Side-chain swaps in a nanobody against a Hymenobacter DUF4844 protein

The starting design is a 113-residue nanobody (VHH), modelled against a mostly helical site on a DUF4844 domain-containing protein from Hymenobacter, possibly one domain of a longer chain. Nothing here has been made or assayed, and all structures and binding effects are predictions. Numbering is sequential along each chain.

Target: MQTTLFQKLESYVTRNNFPLADWDQRGLMPSSEETQQEMQVALVDFLRFLQSCIATLAPGSKPLTLAVQEYLEEWDIIEFDTEEREYLYDLACEILLIVGVNPDDISI

Starting design: DVQLVESGGGLVQPGGSLRLSCAASESISRILLVAWYRQGPGEQRELVAVITKKLNTFYADSVKGRFTISRDNAKNMVYLLMSNLRPEDTAVYYCNRLPGEPWGQGTQVTVSS

The predicted pose of the binder on its target:
Amino acid sequence: MQTTLFQKLESYVTRNNFPLADWDQRGLMPSSEETQQEMQVALVDFLRFLQSCIATLAPGSKPLTLAVQEYLEEWDIIEFDTEEREYLYDLACEILLIVGVNPDDISI
Amino acid sequence: DVQLVESGGGLVQPGGSLRLSCAASESISRILLVAWYRQGPGEQRELVAVITKKLNTFYADSVKGRFTISRDNAKNMVYLLMSNLRPEDTAVYYCNRLPGEPWGQGTQVTVSS
Repeated sequence: MQTTLFQKLESYVTRNNFPLADWDQRGLMPSSEETQQEMQVALVDFLRFLQSCIATLAPGSKPLTLAVQEYLEEWDIIEFDTEEREYLYDLACEILLIVGVNPDDISI
Repeated sequence: DVQLVESGGGLVQPGGSLRLSCAASESISRILLVAWYRQGPGEQRELVAVITKKLNTFYADSVKGRFTISRDNAKNMVYLLMSNLRPEDTAVYYCNRLPGEPWGQGTQVTVSS
């Protein structure tokens, strides 16, 4: 059976999104475990938002892109440092491809 | 949650105008997106118009230029102004938010000569 977009998004909720190797690839020391958990909470909030959107908005549609743009402009991640926010935005761009939103259409 | 209630439907002649209202039970200032949908007889529900928290809008091609969505956060209202109505605009109209809520009863718009 085909994996749904909802299930593809759900896989990001349960996986390790901040593995040591990815910190190393970025040239960074890993943030504390507590901070990584807070980053995961922020990412899950974005994932749940997308899951709600695709229930009524077509993947790759203009209204979906519009909703994503405004969500990300107010994404509550200001508490994180610059490198942590960049990491979160990179994950968000990766996740947007799942729902057919081209990250190049998002200005943040 | 927030409950959204549609109103303002009715019978109107082709070429006429009608304003639909979407009243919220709570402040809509935190609601990222409100949308109008419609469902004609035997048809699937389709997206008509979207307005975001920052007042950006989207319209389906079938209504672009004829319908206007607006938002009044002070009154907790979202409106759909429908102009130059056509028989094919006949449908039950629904408003809903994102993240979504269960669908309401909707409001019937009938365009008939």

In CDR1, binder L32 lies against target F49, E70 and Y71, and binder L33 against target A67. In CDR2, binder T52, K54 and N56 hydrogen-bond to target E70, binder K53 and K54 form salt bridges with target E74 and E73 respectively, and binder F58 rests on target K62 and P63.

In CDR3, binder L98 meets target C53 and L57, and binder G100 makes a backbone hydrogen bond to target S52. The framework also takes part: Y37 and W103 touch target T56, while L47 covers target L57 and P63. All swaps are in the binder.

Candidate 1. With R30->S in CDR1 and V50->I in CDR2, predicted binding is improved. Position 30 has no lasting contact either way. V50 only grazes target P63, whereas isoleucine, one carbon larger, reaches both P63 and L57. Binder L33 and P99 also gain contact with target F49, though binder N56 leaves target L66 and binder F58 leaves target K62. Better filling of a nonpolar gap is a plausible cause, but neither swap is tried alone. Both are carried into the best design so far.

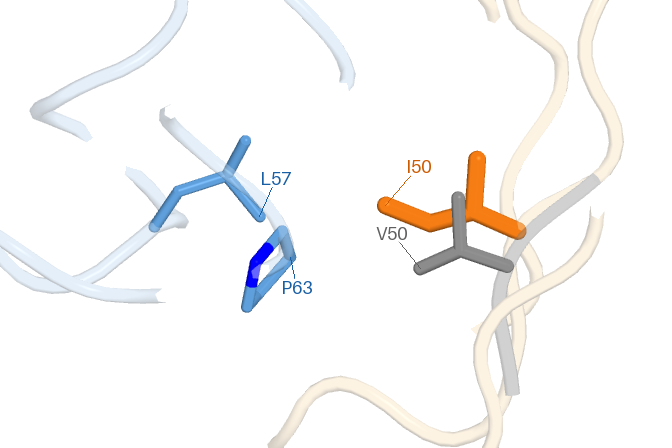
V50->I beside target L57 and P63, with the old side chain gray, the new one orange and target residues blue. Dashes in these pictures mark polar contacts in a single prediction; only those that persist from model to model count as bonds in the text.

Candidate 2. L32->K in CDR1 is predicted to be severely damaging. Leucine here touches target E70, Y71 and E74, while lysine keeps only Y71, and binder N56 loses its hydrogen bond to target E70. Despite the nearby acids, this spot seems to suit a branched hydrophobic side chain better than a flexible, charged one. L32 stays.

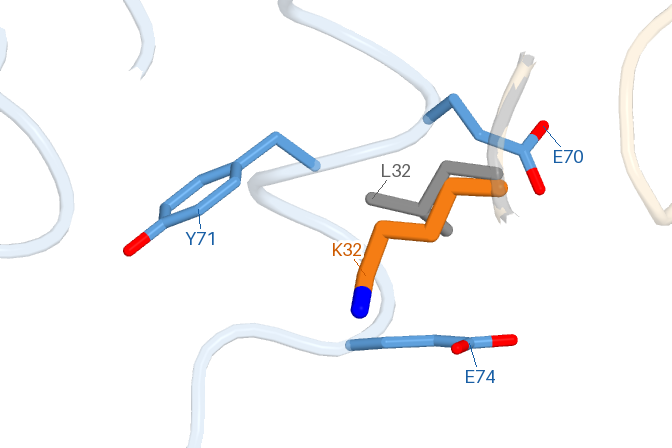
L32->K with target E70, Y71 and E74.

Candidate 3. F58->Y in CDR2 is predicted to be advantageous. Both rings rest on target P63 and no new interaction appears, so the contacts do not explain the gain. Tyrosine may preserve the favorable fit of an aromatic ring against proline while offering a hydroxyl to water. Y58 joins the best design so far.

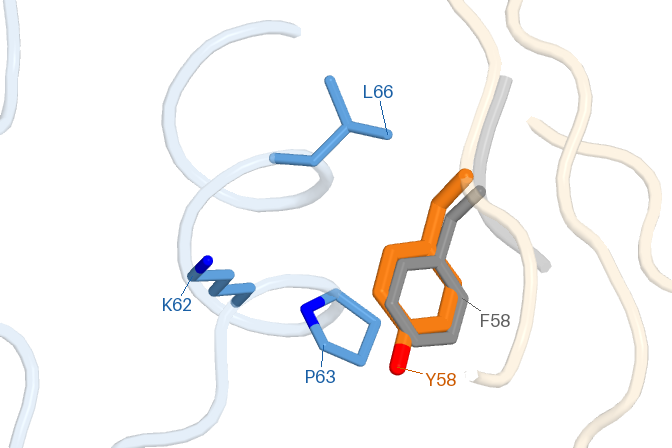
F58->Y with target K62, P63 and L66.

Candidate 4. Y58->W in CDR2 and G100->P in CDR3 leave predicted binding essentially unchanged. Tryptophan adds target K62 to the P63 contact. Proline, which has no backbone NH, gives up glycine's hydrogen bond to target S52 and instead leans on S52 and T56. Elsewhere, binder Y37 gains a hydrogen bond to the target T56 backbone, but binder L33 and L98 slip off target F49 and L57 respectively. Gains and losses may cancel, and neither swap is kept.

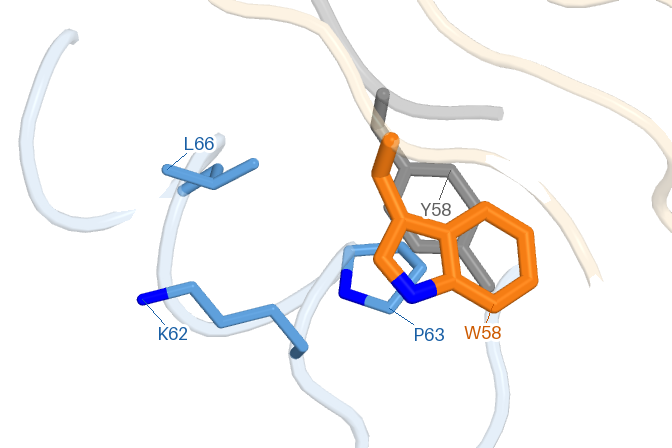
Y58->W with target K62, P63 and L66.

Candidate 5. Predicted binding is sharply reduced by P99->Y in CDR3. Tyrosine keeps proline's contact with target F49 and adds target S52, yet binder L33 loses F49 and binder G100 loses its backbone hydrogen bond to S52. The bulky ring may displace its neighbors, or the loop may need proline's stiffness. P99 is retained.

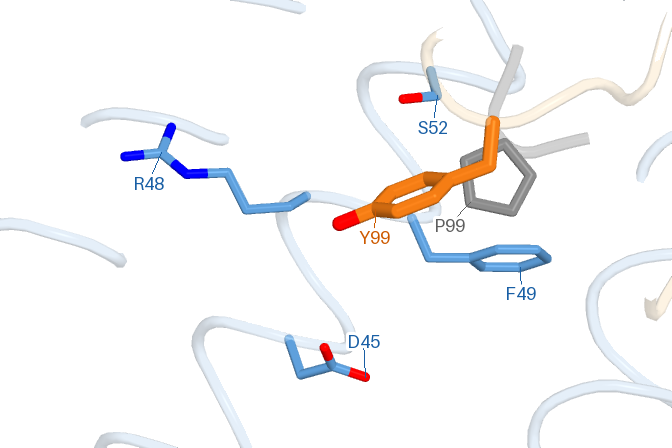
P99->Y with target D45, R48, F49 and S52.

Candidate 6. Together, K54->N in CDR2 and L98->Y in CDR3 are predicted to be highly damaging. Asparagine hydrogen-bonds to target E70 but cannot replace lysine's salt bridge with target E73. Tyrosine extends leucine's contact with target L57 to S52 and C53 and hydrogen-bonds to T56, while binder L47 loses target L57. The missing charge pair or crowding by the ring could outweigh these additions. Both swaps are dropped.

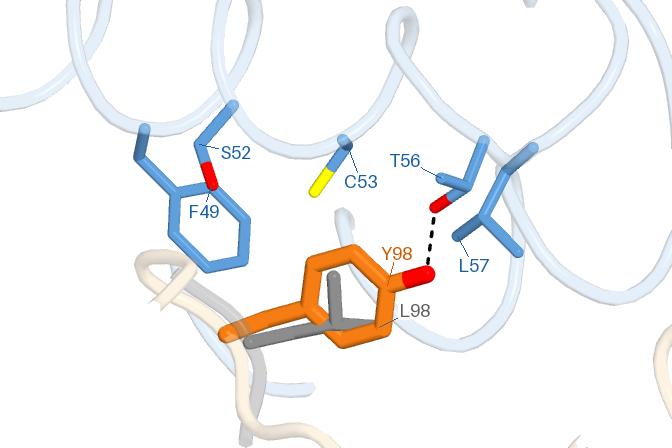
L98->Y with target F49, S52, C53, T56 and L57.

Candidate 7. With L33->Y in CDR1 and N56->F in CDR2, predicted binding is greatly reduced, and the binder cannot be placed reliably on the target. Beforehand, L33 touches target F49 and A67, and N56 hydrogen-bonds to target E70. Tyrosine may be too large for the first site, and phenylalanine's side chain cannot donate that bond, but the new contacts are unknown. The best design so far stands.

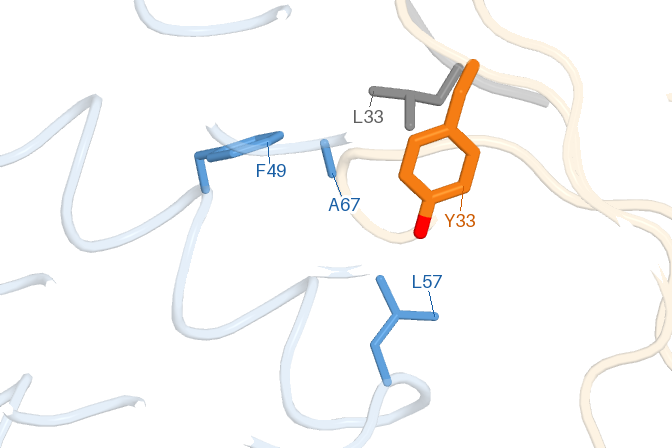
L33->Y with target F49, L57 and A67.

Candidate 8. The pairing of T52->S in CDR2 with E101->G in CDR3 is predicted to be advantageous. Serine keeps threonine's hydrogen bond and contact with target E70 but, lacking the methyl group, no longer touches target L66. Binder I50 picks up target L57, and binder K54 loses its side-on contact with target E70. Position 101 has no persistent contact before or after. A smaller residue at 52 may seat more easily, or removing a glutamate may help near an acidic target, but the effects cannot be separated. Both swaps enter the best design so far.

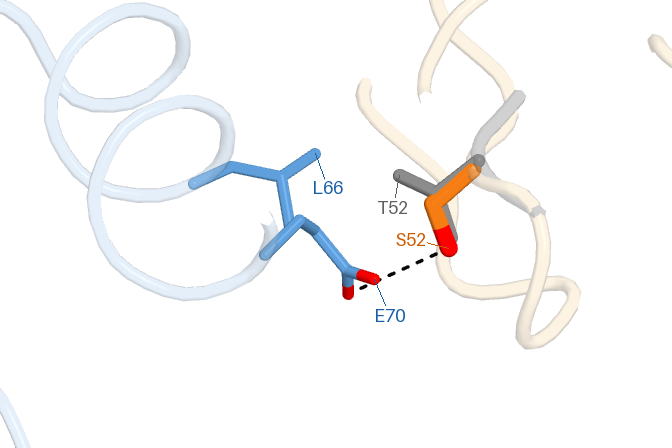
T52->S with target L66 and E70.

Candidate 9. L32->R in CDR1 leaves predicted binding much reduced. Arginine forms a salt bridge with target E74 and still touches Y71, but abandons leucine's contacts with F49 and E70. Binder K53 also stops lying against target E74, and binder I50 loses target L57. As with lysine, a positive charge appears to be a poor exchange for leucine's hydrophobic fit, even when it finds a partner. L32 remains.

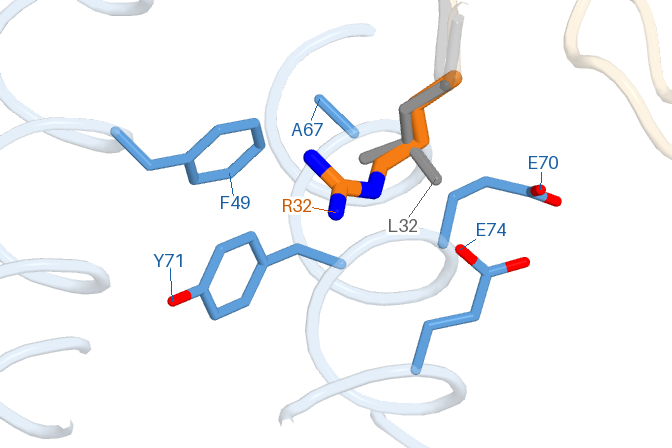
L32->R with target F49, A67, E70, Y71 and E74.

Candidate 10. S52->H in CDR2 is predicted to be very damaging, leaving the binder's position uncertain. Serine sits against target E70 and hydrogen-bonds to it, as threonine does in earlier designs. Histidine can also donate a hydrogen bond, so the likelier problem is fitting its ring into a space suited to a small hydroxyl side chain. Serine is kept.

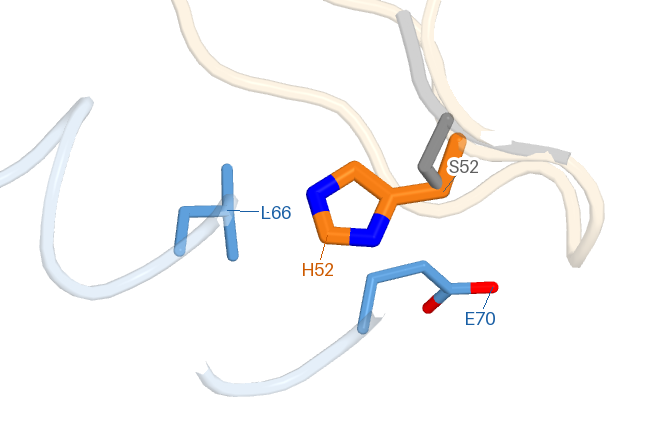
S52->H with target L66 and E70.

Candidate 11. When L33->F in CDR1 is combined with Y58->F in CDR2, predicted binding is strongly reduced. F33 keeps target F49 and A67 and adds L66 and E70, but neighboring binder L32 loses target F49, E70 and Y71. The ring may be pushing L32 out of place. F58 touches target K62 and P63 just as Y58 does, though undoing the gain from candidate 3 may contribute. Neither swap goes forward.

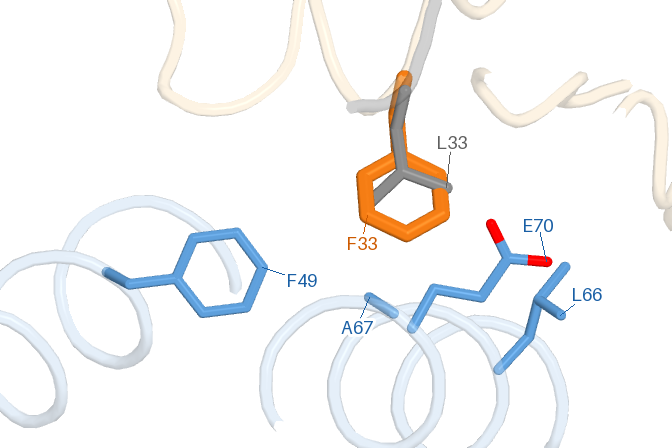
L33->F with target F49, L66, A67 and E70.

Candidate 12. L32->P in CDR1 plus Y58->M in CDR2 is predicted to be severely damaging, and no dependable binding arrangement emerges. Proline may distort CDR1 and fail to cover target F49, E70 and Y71 as leucine does. Methionine removes the flat ring resting on target K62 and P63. Either could be responsible, and both are discarded.

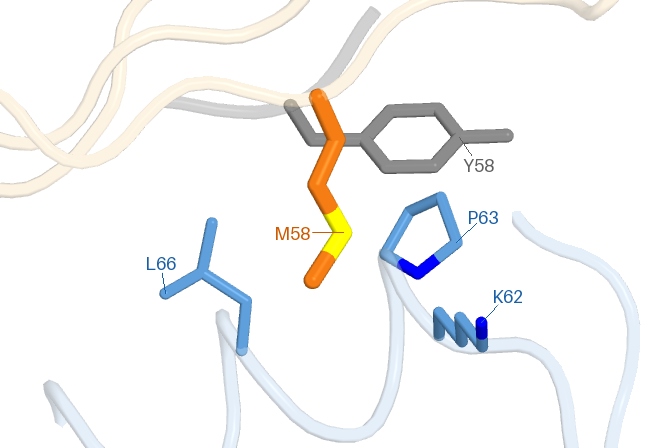
Y58->M with target K62, P63 and L66.

Candidate 13. Predicted binding is reduced with Y58->F in CDR2 and P99->G in CDR3. F58 holds target P63 but loses K62. G99 trades proline's contact with target F49 for a backbone hydrogen bond to target S52. Binder L33 gains target E70, while binder I50 loses target L57. A looser CDR3 may be costly, although the return to F58 could account for the decline by itself. The best design so far is retained.

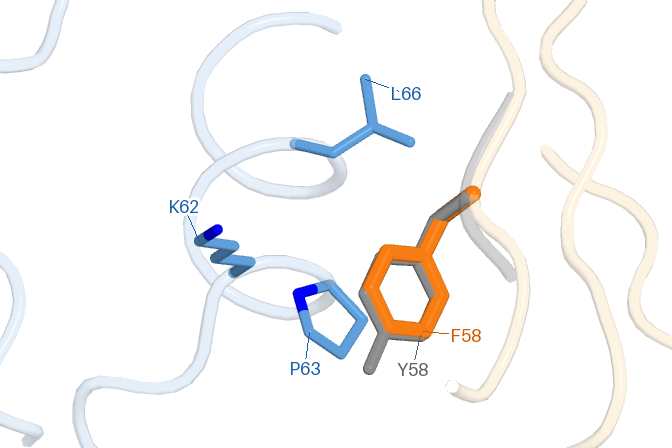
Y58->F with target K62, P63 and L66.

Candidate 14. With L33->N in CDR1 and S52->T in CDR2, predicted binding is heavily reduced and the modelled complex is unreliable. Threonine, like serine, hydrogen-bonds to target E70 in earlier designs, so suspicion falls mainly on asparagine. It would put a polar amide where leucine meets nonpolar target F49 and A67, though that swap is never isolated. Both are set aside.

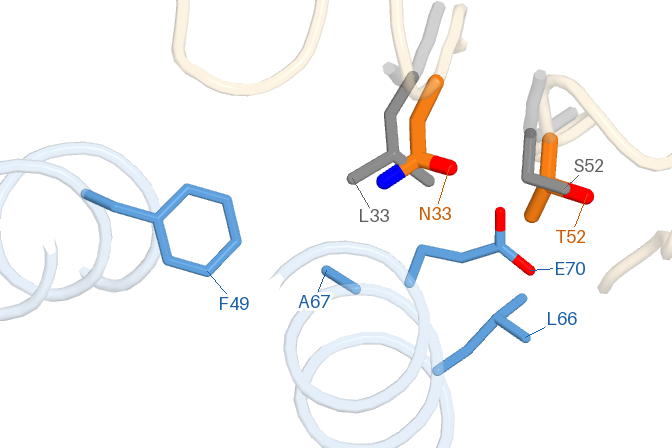
S52->T and L33->N with target F49, L66, A67 and E70.

Candidate 15. I50->R in CDR2 is predicted to be highly damaging, with no trustworthy placement of the binder. Isoleucine fits against target L57 and P63. Arginine would probably force a long, charged side chain into this nonpolar patch, close to positively charged target K62. I50 stays.

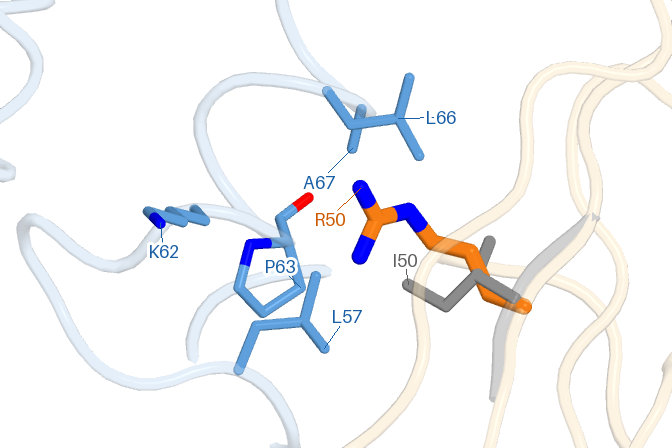
I50->R, laid onto the earlier design's pose, with target L57, K62, P63, L66 and A67.

Candidate 16. Y58->Q in CDR2 and L98->Q in CDR3 leave predicted binding greatly reduced. Q58 keeps target K62 and P63 and adds L66, while Q98 exchanges leucine's contact with target C53 for a hydrogen bond to target T56. Binder K64 also comes close to target K62, bringing like charges together. Polar amides probably substitute poorly for the ring and the leucine, although the share of each is unclear. Neither is adopted.

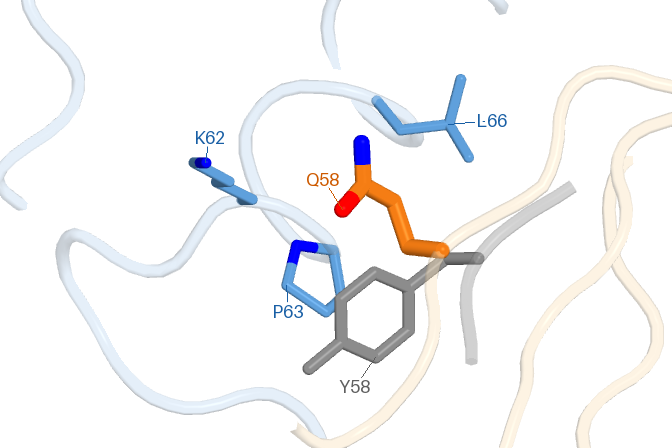
Y58->Q with target K62, P63 and L66.

The best design overall is candidate 8, carrying R30->S, V50->I, T52->S, F58->Y and E101->G. Its predicted binding is greatly improved over the start, and its interface is modelled with confidence.

Final design: DVQLVESGGGLVQPGGSLRLSCAASESISSILLVAWYRQGPGEQRELVAIISKKLNTYYADSVKGRFTISRDNAKNMVYLLMSNLRPEDTAVYYCNRLPGGPWGQGTQVTVSS

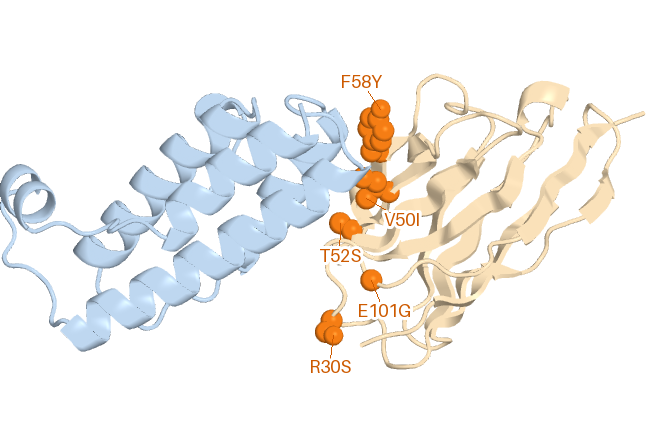
The whole final complex, with the target pale blue, the binder pale orange and side chains that differ from the start as orange spheres.

The predictions favor a binder that covers this target's nonpolar surface with moderately sized hydrophobic side chains: L32 against target F49, E70 and Y71, L33 against F49 and A67, I50 against L57 and P63, L98 against C53, and P99 against F49. Over target K62 and P63 they favor an aromatic residue at binder position 58, with tyrosine ahead of phenylalanine and tryptophan tolerated in the one pairing tried.

Along the target's acidic stretch, the favored design uses small hydrogen-bond donors, binder S52 and N56, for E70, and lysines at 53 and 54 for E74 and E73. Framework Y37, L47 and W103, never varied, complete the interface around target T56, L57 and P63.

The predictions argue against positive charge at binder positions 32 and 50 and bulky rings at 52 and 99. Less certainly, because those swaps come in pairs, they disfavor rings or polar amides in place of L33 and L98. Above all, they favor preserving the fit of neighboring residues, since an added salt bridge or a larger footprint often comes with lost contacts nearby and weaker predicted binding.